User: How does this 64-residue minibinder sit on its target, a bacterial MarR-family transcriptional regulator?

Starting design: EERRELEEEARALEEAMESLFSRARAAADGGDDETTILVYLVAILDVRRQYRFIRRALREEEEE

Target: MKLDNATRYQLLKLIAEHPGYTQRELAAAMGVSVGKTNFCIKALISKGLIKAGNFRRNRDKSAYAYLLTPKGMEHKAIVTVRFLQRKMAEYDALRAEIAALRREVDDLAASGLDAGRGAA

Backbone model:
């Protein structure tokens, strides 16, 4: 089963925002199992999108960091901009819908549903 | 050694930052598409965040 683009982006974003997160913390943030998260991480490494930074310090035996590679940063940046553009289009459509509804309300007021409206 | 690896990553990120700023400026001066400029800016944000993580790790190494 291949890792879909939405899951790939979510994991890349989490790694970019939280380089110190463990696999358990990443799994919790994604709402999936640690095993599924491990599978996703291995897939990203095999695709060259992330790398493991093995920063084992004497006082911290679980100090793995997952870092974006240049390819991973490029991929994430492209998907991020595409997602932003889609959301901006959705916002514009919603603004137009609200404007149309406001016009309908104004038309109803002009057509006499307001005929009995007193000064309040 | 982990400290040496951290130092190498920090230097690589500094160079990547300078390259990305240069490309973003060249794209803006050349009238390139806004999408291209935004991609560079988003990449810059990720490089900065990764750089902060590496620099923090280096400071913790030095405080020992």
């Amino acid at each position: 089963m291949k890792l879909d683009n939405a899951t790939r982006y979510q994991l890349l974003k989490l790694i970019a925002e939280h380089p110190g997160y463990t696999q358990r913390e990443l799994a919790a943030a994604m709402g999936v199992s640690v095993g599924k998260t491990n599978f996703c991480i291995k897939a990203l490494i095999s695709k060259g999108l992330i790398k493991a930074g093995n920063f084992r310090r004497n006082r911290d035996k679980s100090a793995y960091a997952y870092l974006l590679t240049p390819k991973g940063m490029e991929h994430k940046a492209i998907v991020t901009v595409r997602f932003l553009q889609r959301k901006m289009a959705e916002y514009d459509a919603l603004r137009a819908e609200i404007a149309a509804l406001r016009r309908e309300v104004d038309d109803l007021a002009a057509s006499g549903l307001d005929a009995g409206r007193g000064a309040a | 050694e982990e400290r040496r690896e951290l130092e190498e990553e920090a230097r690589a990120l500094e160079e990547a930052m300078e390259s990305l700023f240069s490309r973003a400026r060249a794209a803006a001066d050349g009238g390139d598409d806004e999408t291209t400029i935004l991609v560079y800016l988003v990449a810059i944000l990720d490089v900065r965040r990764q750089y902060r993580f590496i620099r923090r790790a280096l400071r913790e190494e030095e405080e020992e």

Expert: The structures and outcomes here are all computed predictions, with no binding measurements behind them. The binder's second helix makes most of the contacts, from T35, which hydrogen-bonds to target Q85, to F53, which rests against target P19, G20, A65 and L67. Its first helix adds contacts around target K51 and F55.

User: Binder V39 touches target I78 and V81. How does V39I/F53W fare against the starting design?

Expert: It is predicted to fare better and becomes the current lead. I39 adds target A77. W53 trades target A65 for F55 and R57 and hydrogen-bonds to the backbone of P19. Both larger side chains may fill space better, but their contributions cannot be separated.

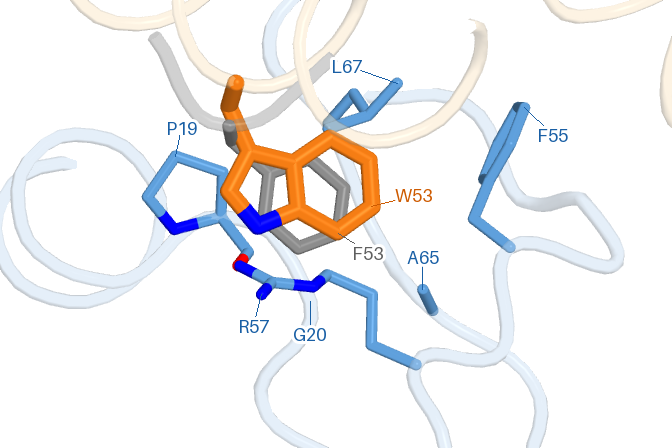
F53W near target P19, G20, F55 and L67, with the old side chain gray, the new one orange and target residues blue. In every panel, a dashed line is a polar contact in that particular model; the text counts only contacts that most of the models share.

User: Binder V42 meets target A77, while Q50 lies against target L67 and M73 and hydrogen-bonds to the L68 backbone. True or false: V42Q/Q50F strengthens binding.

Expert: False; predicted binding gets far weaker. The binder shifts position, Q42 finds no lasting partner, and F50 keeps only target M73. Losing the hydrogen bond and making a nonpolar contact polar could both hurt.

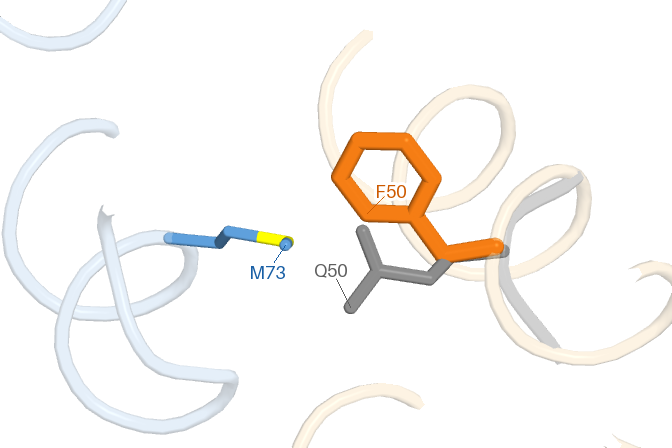
Q50F beside target M73, with the old binder laid onto the new pose.

User: Binder E2, L6 and L20 touch target N54, F55 and E74, respectively. Does E2T/L6I/L20I reduce affinity?

Expert: Yes, it reduces predicted affinity. T2 meets target R56, but both isoleucines only graze the old partners. Branching nearer the backbone may deny them leucine's reach.

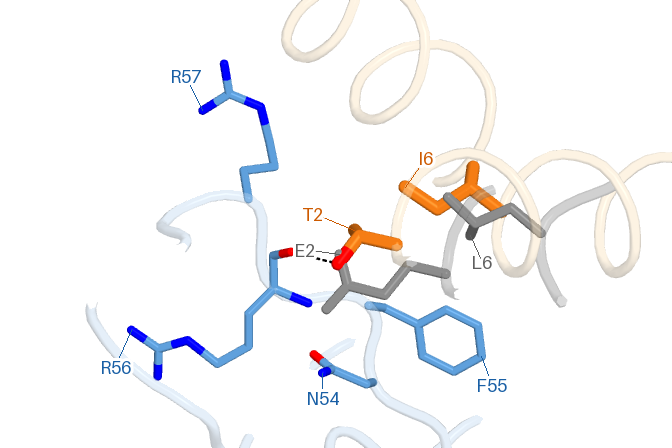
E2T/L6I near target N54, F55 and R56.

User: Binder E5 only brushes target G53, N54 and F55. Is E5W expected to enhance or reduce affinity?

Expert: It is expected to do neither, so the current lead stays. W5 lies against target G53, F55 and L67, but the added contact brings no evident benefit.

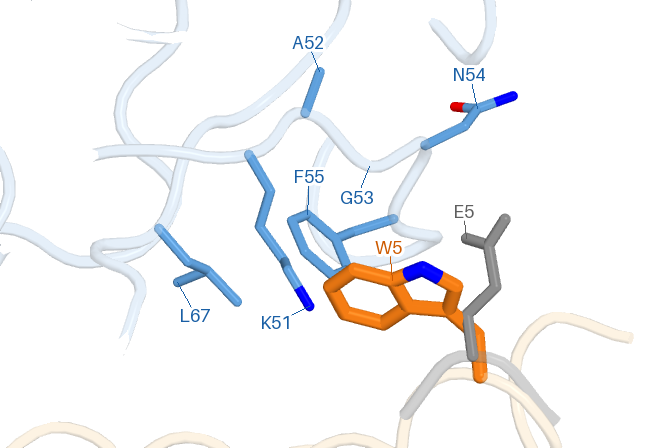
E5W near target G53, F55 and L67.

User: Binder A16, in the first helix, touches target P70. Does A16F improve binding, or is it a liability?

Expert: It improves predicted binding and joins the current lead. F16 spans target P70, M73 and E74, probably covering nonpolar surface that alanine is too short to reach.

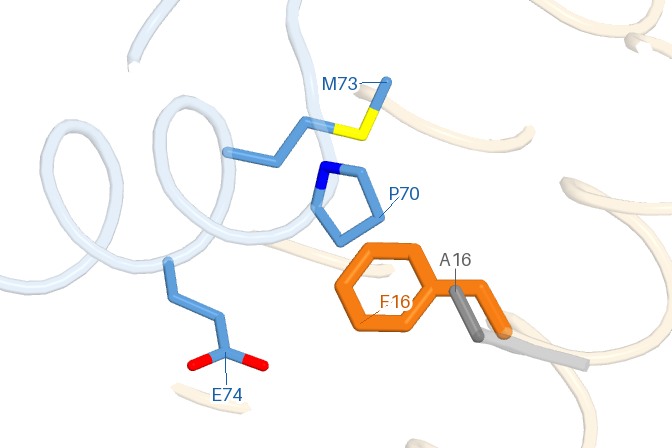
A16F beside target P70, M73 and E74.

User: Binder A43 grazes target M73 and A77, Q50 bonds to target L68, and W53 covers target P19, G20, F55 and L67. How does A43R/Q50M/W53Y fare against the current lead?

Expert: It is predicted to fare worse. R43 reaches target E74 and A77, while binder F16 and R23 lose E74. M50 stays in contact but cannot make glutamine's hydrogen bond. Y53 keeps target P19 but leaves its other partners for A63 and Y64. Any of these could contribute.

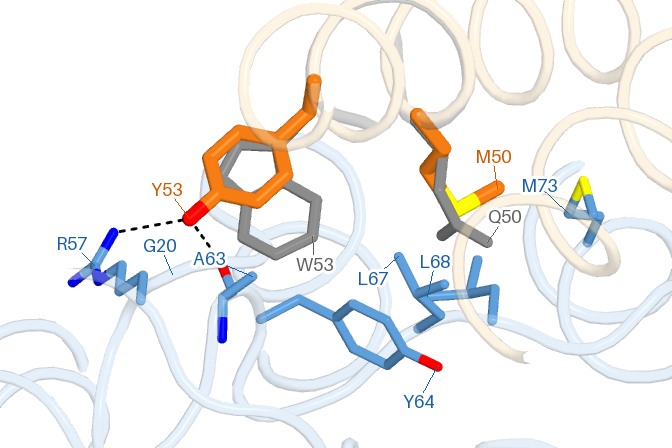
Q50M/W53Y near target A63, Y64, L67, L68 and M73.

User: Binder F16 covers target P70, M73 and E74, while E61 has no stable partner. True or false: F16R/E61L strengthens binding.

Expert: False; modelled binding weakens. R16 keeps only target P70, hydrogen-bonding to its backbone, and binder R23 loses its salt bridge to target E74. L61 stays unengaged, so losing the ring is the likelier cause.

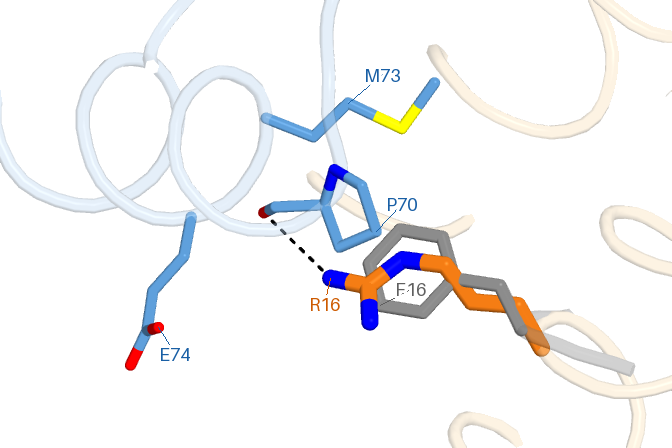
F16R beside target P70, M73 and E74.

User: Binder A12 makes no lasting contact. Does A12E reduce affinity?

Expert: No, predicted affinity stays about the same, and the swap is dropped. E12 forms a salt bridge with target K51 and touches P70. Binder E9 already pairs with that lysine, so a second acid may add little.

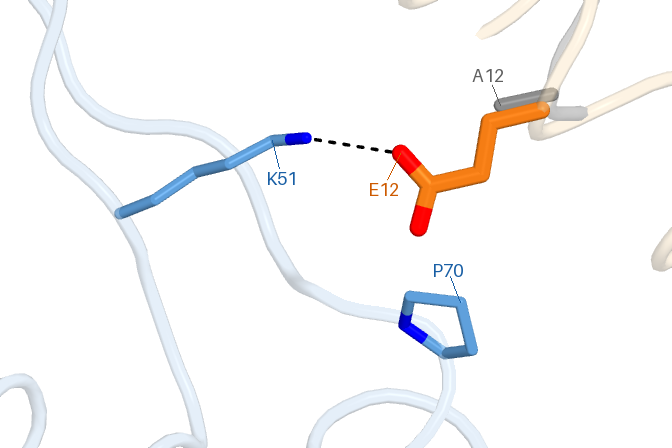
A12E near target K51 and P70.

User: Binder I39 sits against target A77, I78 and V81, F16 covers the patch around target M73, and E60 skims target R57. Is F16M/I39R/E60R expected to enhance or reduce affinity?

Expert: It is expected to reduce it. M16 loses target E74, and R60 remains peripheral. R39 keeps its neighbours but brings positive charge near target R82. Repulsion and the lost ring are both plausible costs.

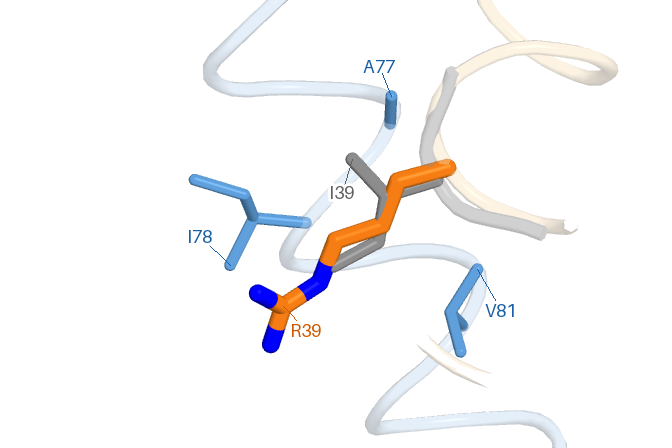
I39R beside target A77, I78 and V81.

User: Binder R23 forms a salt bridge with target E74, and A57 has no regular partner. Does R23N/A57E improve binding, or is it a liability?

Expert: Neither; it is predicted to be neutral, and the current lead stands. N23 gives up the bridge, while E57 brushes target F55, R56 and R57. The bridge seems dispensable, though a new hydrogen bond from binder E5 to target N54 might compensate.

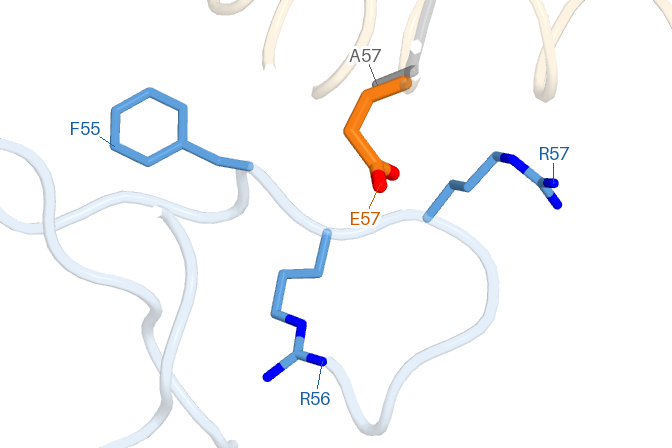
A57E near target F55, R56 and R57.

User: Binder E2 now grazes target N54 and R56, L13 grazes target M73, and W53 occupies the site around target P19. How does E2T/L13Y/W53Y compare with the current lead?

Expert: It fares far worse in the prediction. T2 skims target K61, and Y13 meets target M73 and hydrogen-bonds to the L68 backbone. However, Y53 retains only target P19, and binder Q50 loses target L67. Tyrosine may fit poorly at 53, and Y13 may crowd Q50.

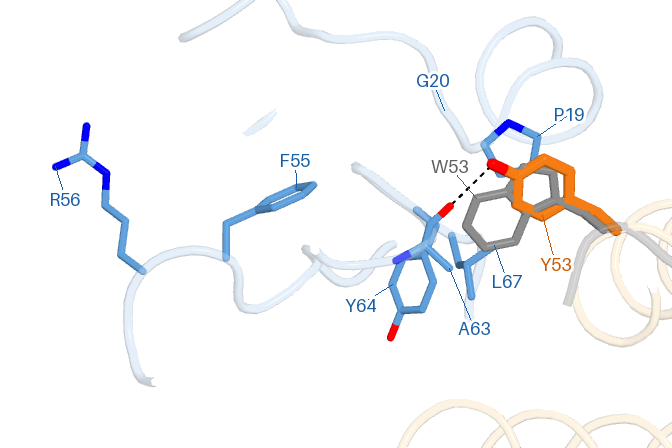
W53Y near target P19, G20, F55 and L67.

User: Binder A43 lightly touches target M73 and A77, as I54 does target L67. True or false: A43D/I54L strengthens binding.

Expert: False; computed binding is far weaker. L54 changes little. D43 hydrogen-bonds to the backbone of target E74 but sits near its negative side chain, so repulsion probably outweighs the bond.

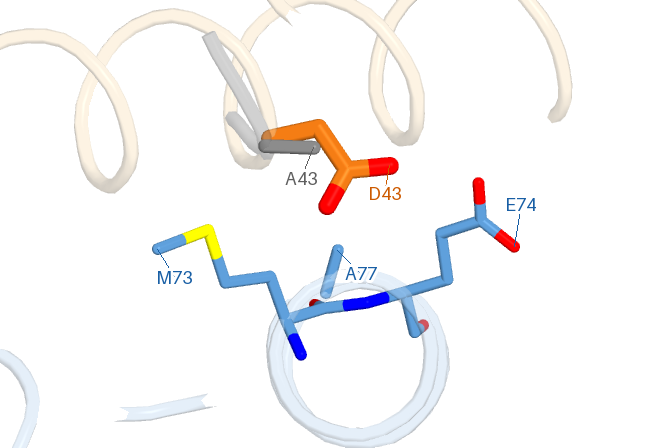
A43D beside target M73, E74 and A77.

User: Binder E9 pairs with target K51 and touches L67, while Q50 bonds to target L68. Does E9W/Q50L reduce affinity?

Expert: Yes, predicted affinity falls sharply. W9 rests on target K51 and T69, and L50 on target P19, L67 and M73. These contacts apparently cannot replace the lost salt bridge and backbone hydrogen bond.

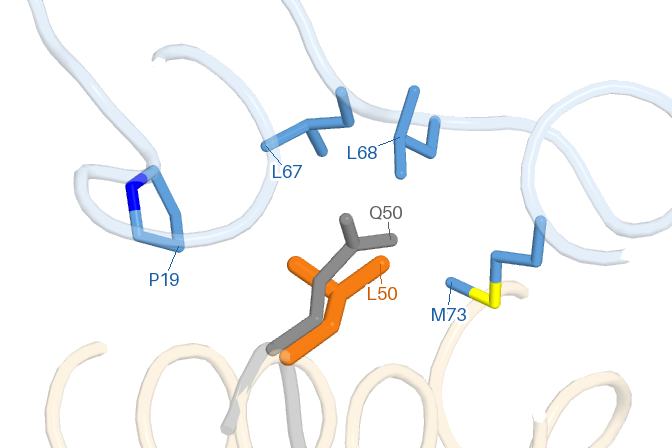
Q50L near target P19, L67, L68 and M73.

User: Binder D46 forms a salt bridge with target K76, while E1 and A57 lack stable contacts. Is E1D/D46L/A57Q expected to enhance or reduce affinity?

Expert: It is expected to enhance it, and this variant becomes the current lead. L46 lies against target M73 and K76, D1 stays free, and Q57 skims target F55 and R57. Leucine plausibly suits methionine and lysine's hydrocarbon stem, although no variant isolates that swap.

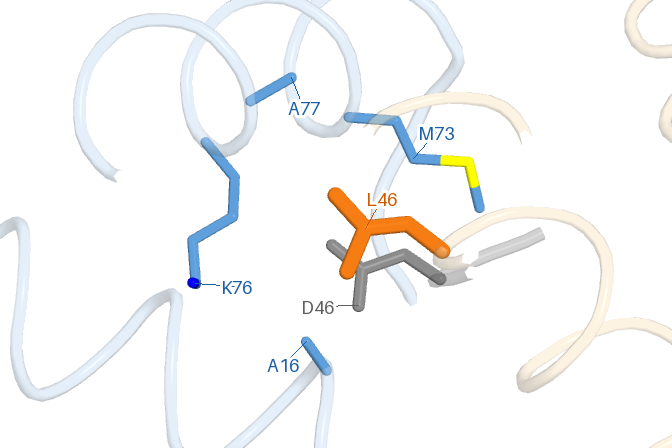
D46L near target M73, K76 and A77.

User: Binder R23 pairs with target E74, while L38 and E61 touch target V81 and R57, respectively. Does R23P/L38Y/E61D improve binding, or is it a liability?

Expert: It is a predicted liability. P23 loses the bridge, Y38 still meets target V81, and D61 scarcely reaches target R57. Since the variant with N23 tolerates losing that bridge, proline disturbing the helix is a likelier cause, though the other swaps may contribute.

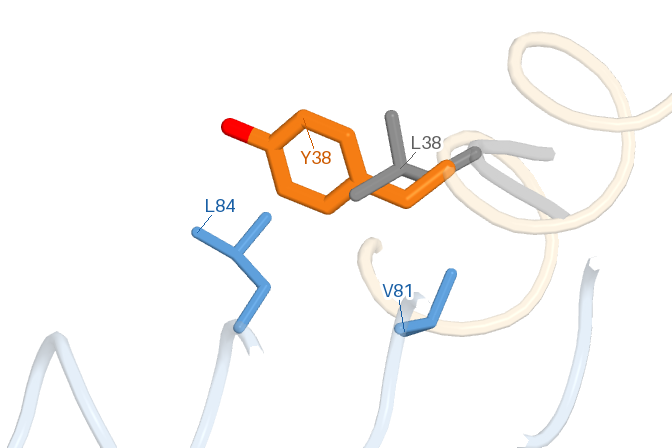
L38Y beside target V81 and L84.

User: Binder E9 contacts target K51 and L67, E61 touches target R57, and W53 bonds to target P19 amid G20, F55, R56 and L67. How does E9D/W53F/E61L fare?

Expert: It is predicted to fare about equally, so the current lead remains. D9 keeps the salt bridge, F53 keeps most ring contacts without the hydrogen bond, and L61 meets target R56. New contacts from binder Q57 to target F55 and R56 may offset the losses.

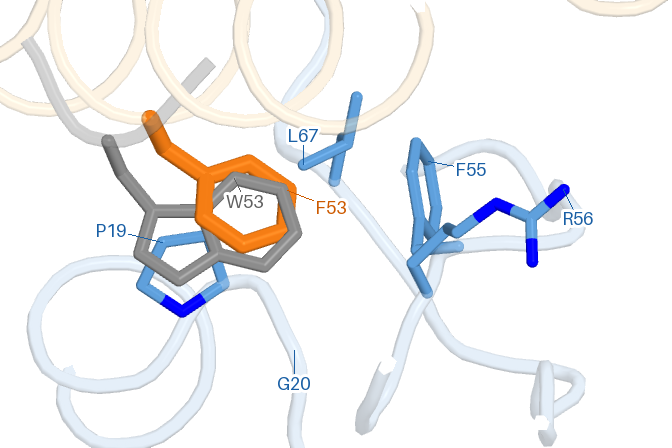
W53F near target P19, G20, F55, R56 and L67.

User: Binder E5 bonds to the backbone of target N54 and touches F55, while I39 contacts target A77, I78 and V81. True or false: E5R/I39L strengthens binding.

Expert: False; predicted binding weakens. R5 merely brushes target N54, and L39 loses target A77. Either the missing hydrogen bond or leucine's different shape could be responsible.

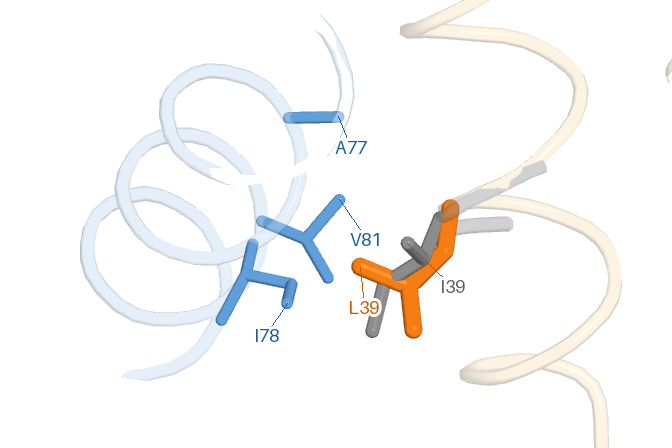
I39L beside target A77, I78 and V81.

User: Which design is best overall?

Expert: The one carrying E1D/A16F/V39I/D46L/F53W/A57Q, which is predicted to bind far better than the start and has a confidently modelled interface.

Final design: DERRELEEEARALEEFMESLFSRARAAADGGDDETTILIYLVAILLVRRQYRWIRRQLREEEEE

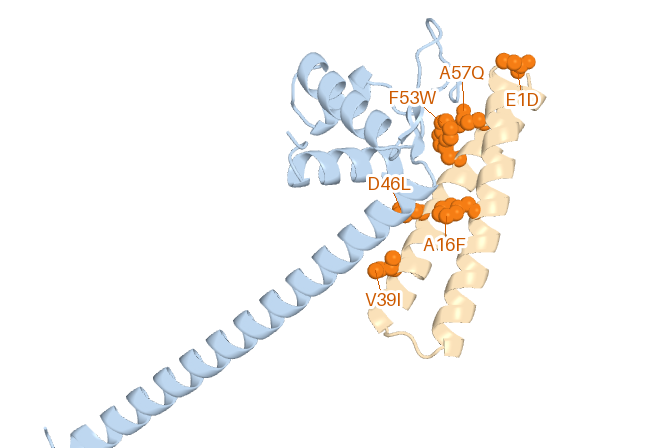
The final complex, with the target pale blue, the binder pale orange and the changed side chains as orange spheres.

User: What does this target want from a binder?

Expert: The predictions favor nonpolar side chains along the target helix from P70 to V81. On the binder, that means phenylalanine at 16, isoleucine at 39 and leucine at 46, alongside L38, V42 and V47. Of these, only F16 shows its benefit in a lone swap.

They also favor tryptophan or perhaps phenylalanine at binder 53, facing target P19, G20, F55 and L67. Two polar links look worth keeping: glutamine at 50 for the target's L68 backbone, and an acid at 9 for target K51.

They disfavor variants that replace binder Q50, or put tyrosine at 53, proline at 23, arginine at 16 or 39, or a charge at 43, though each of those swaps comes with others. Extra contacts from binder positions 5 and 12 bring no clear predicted gain.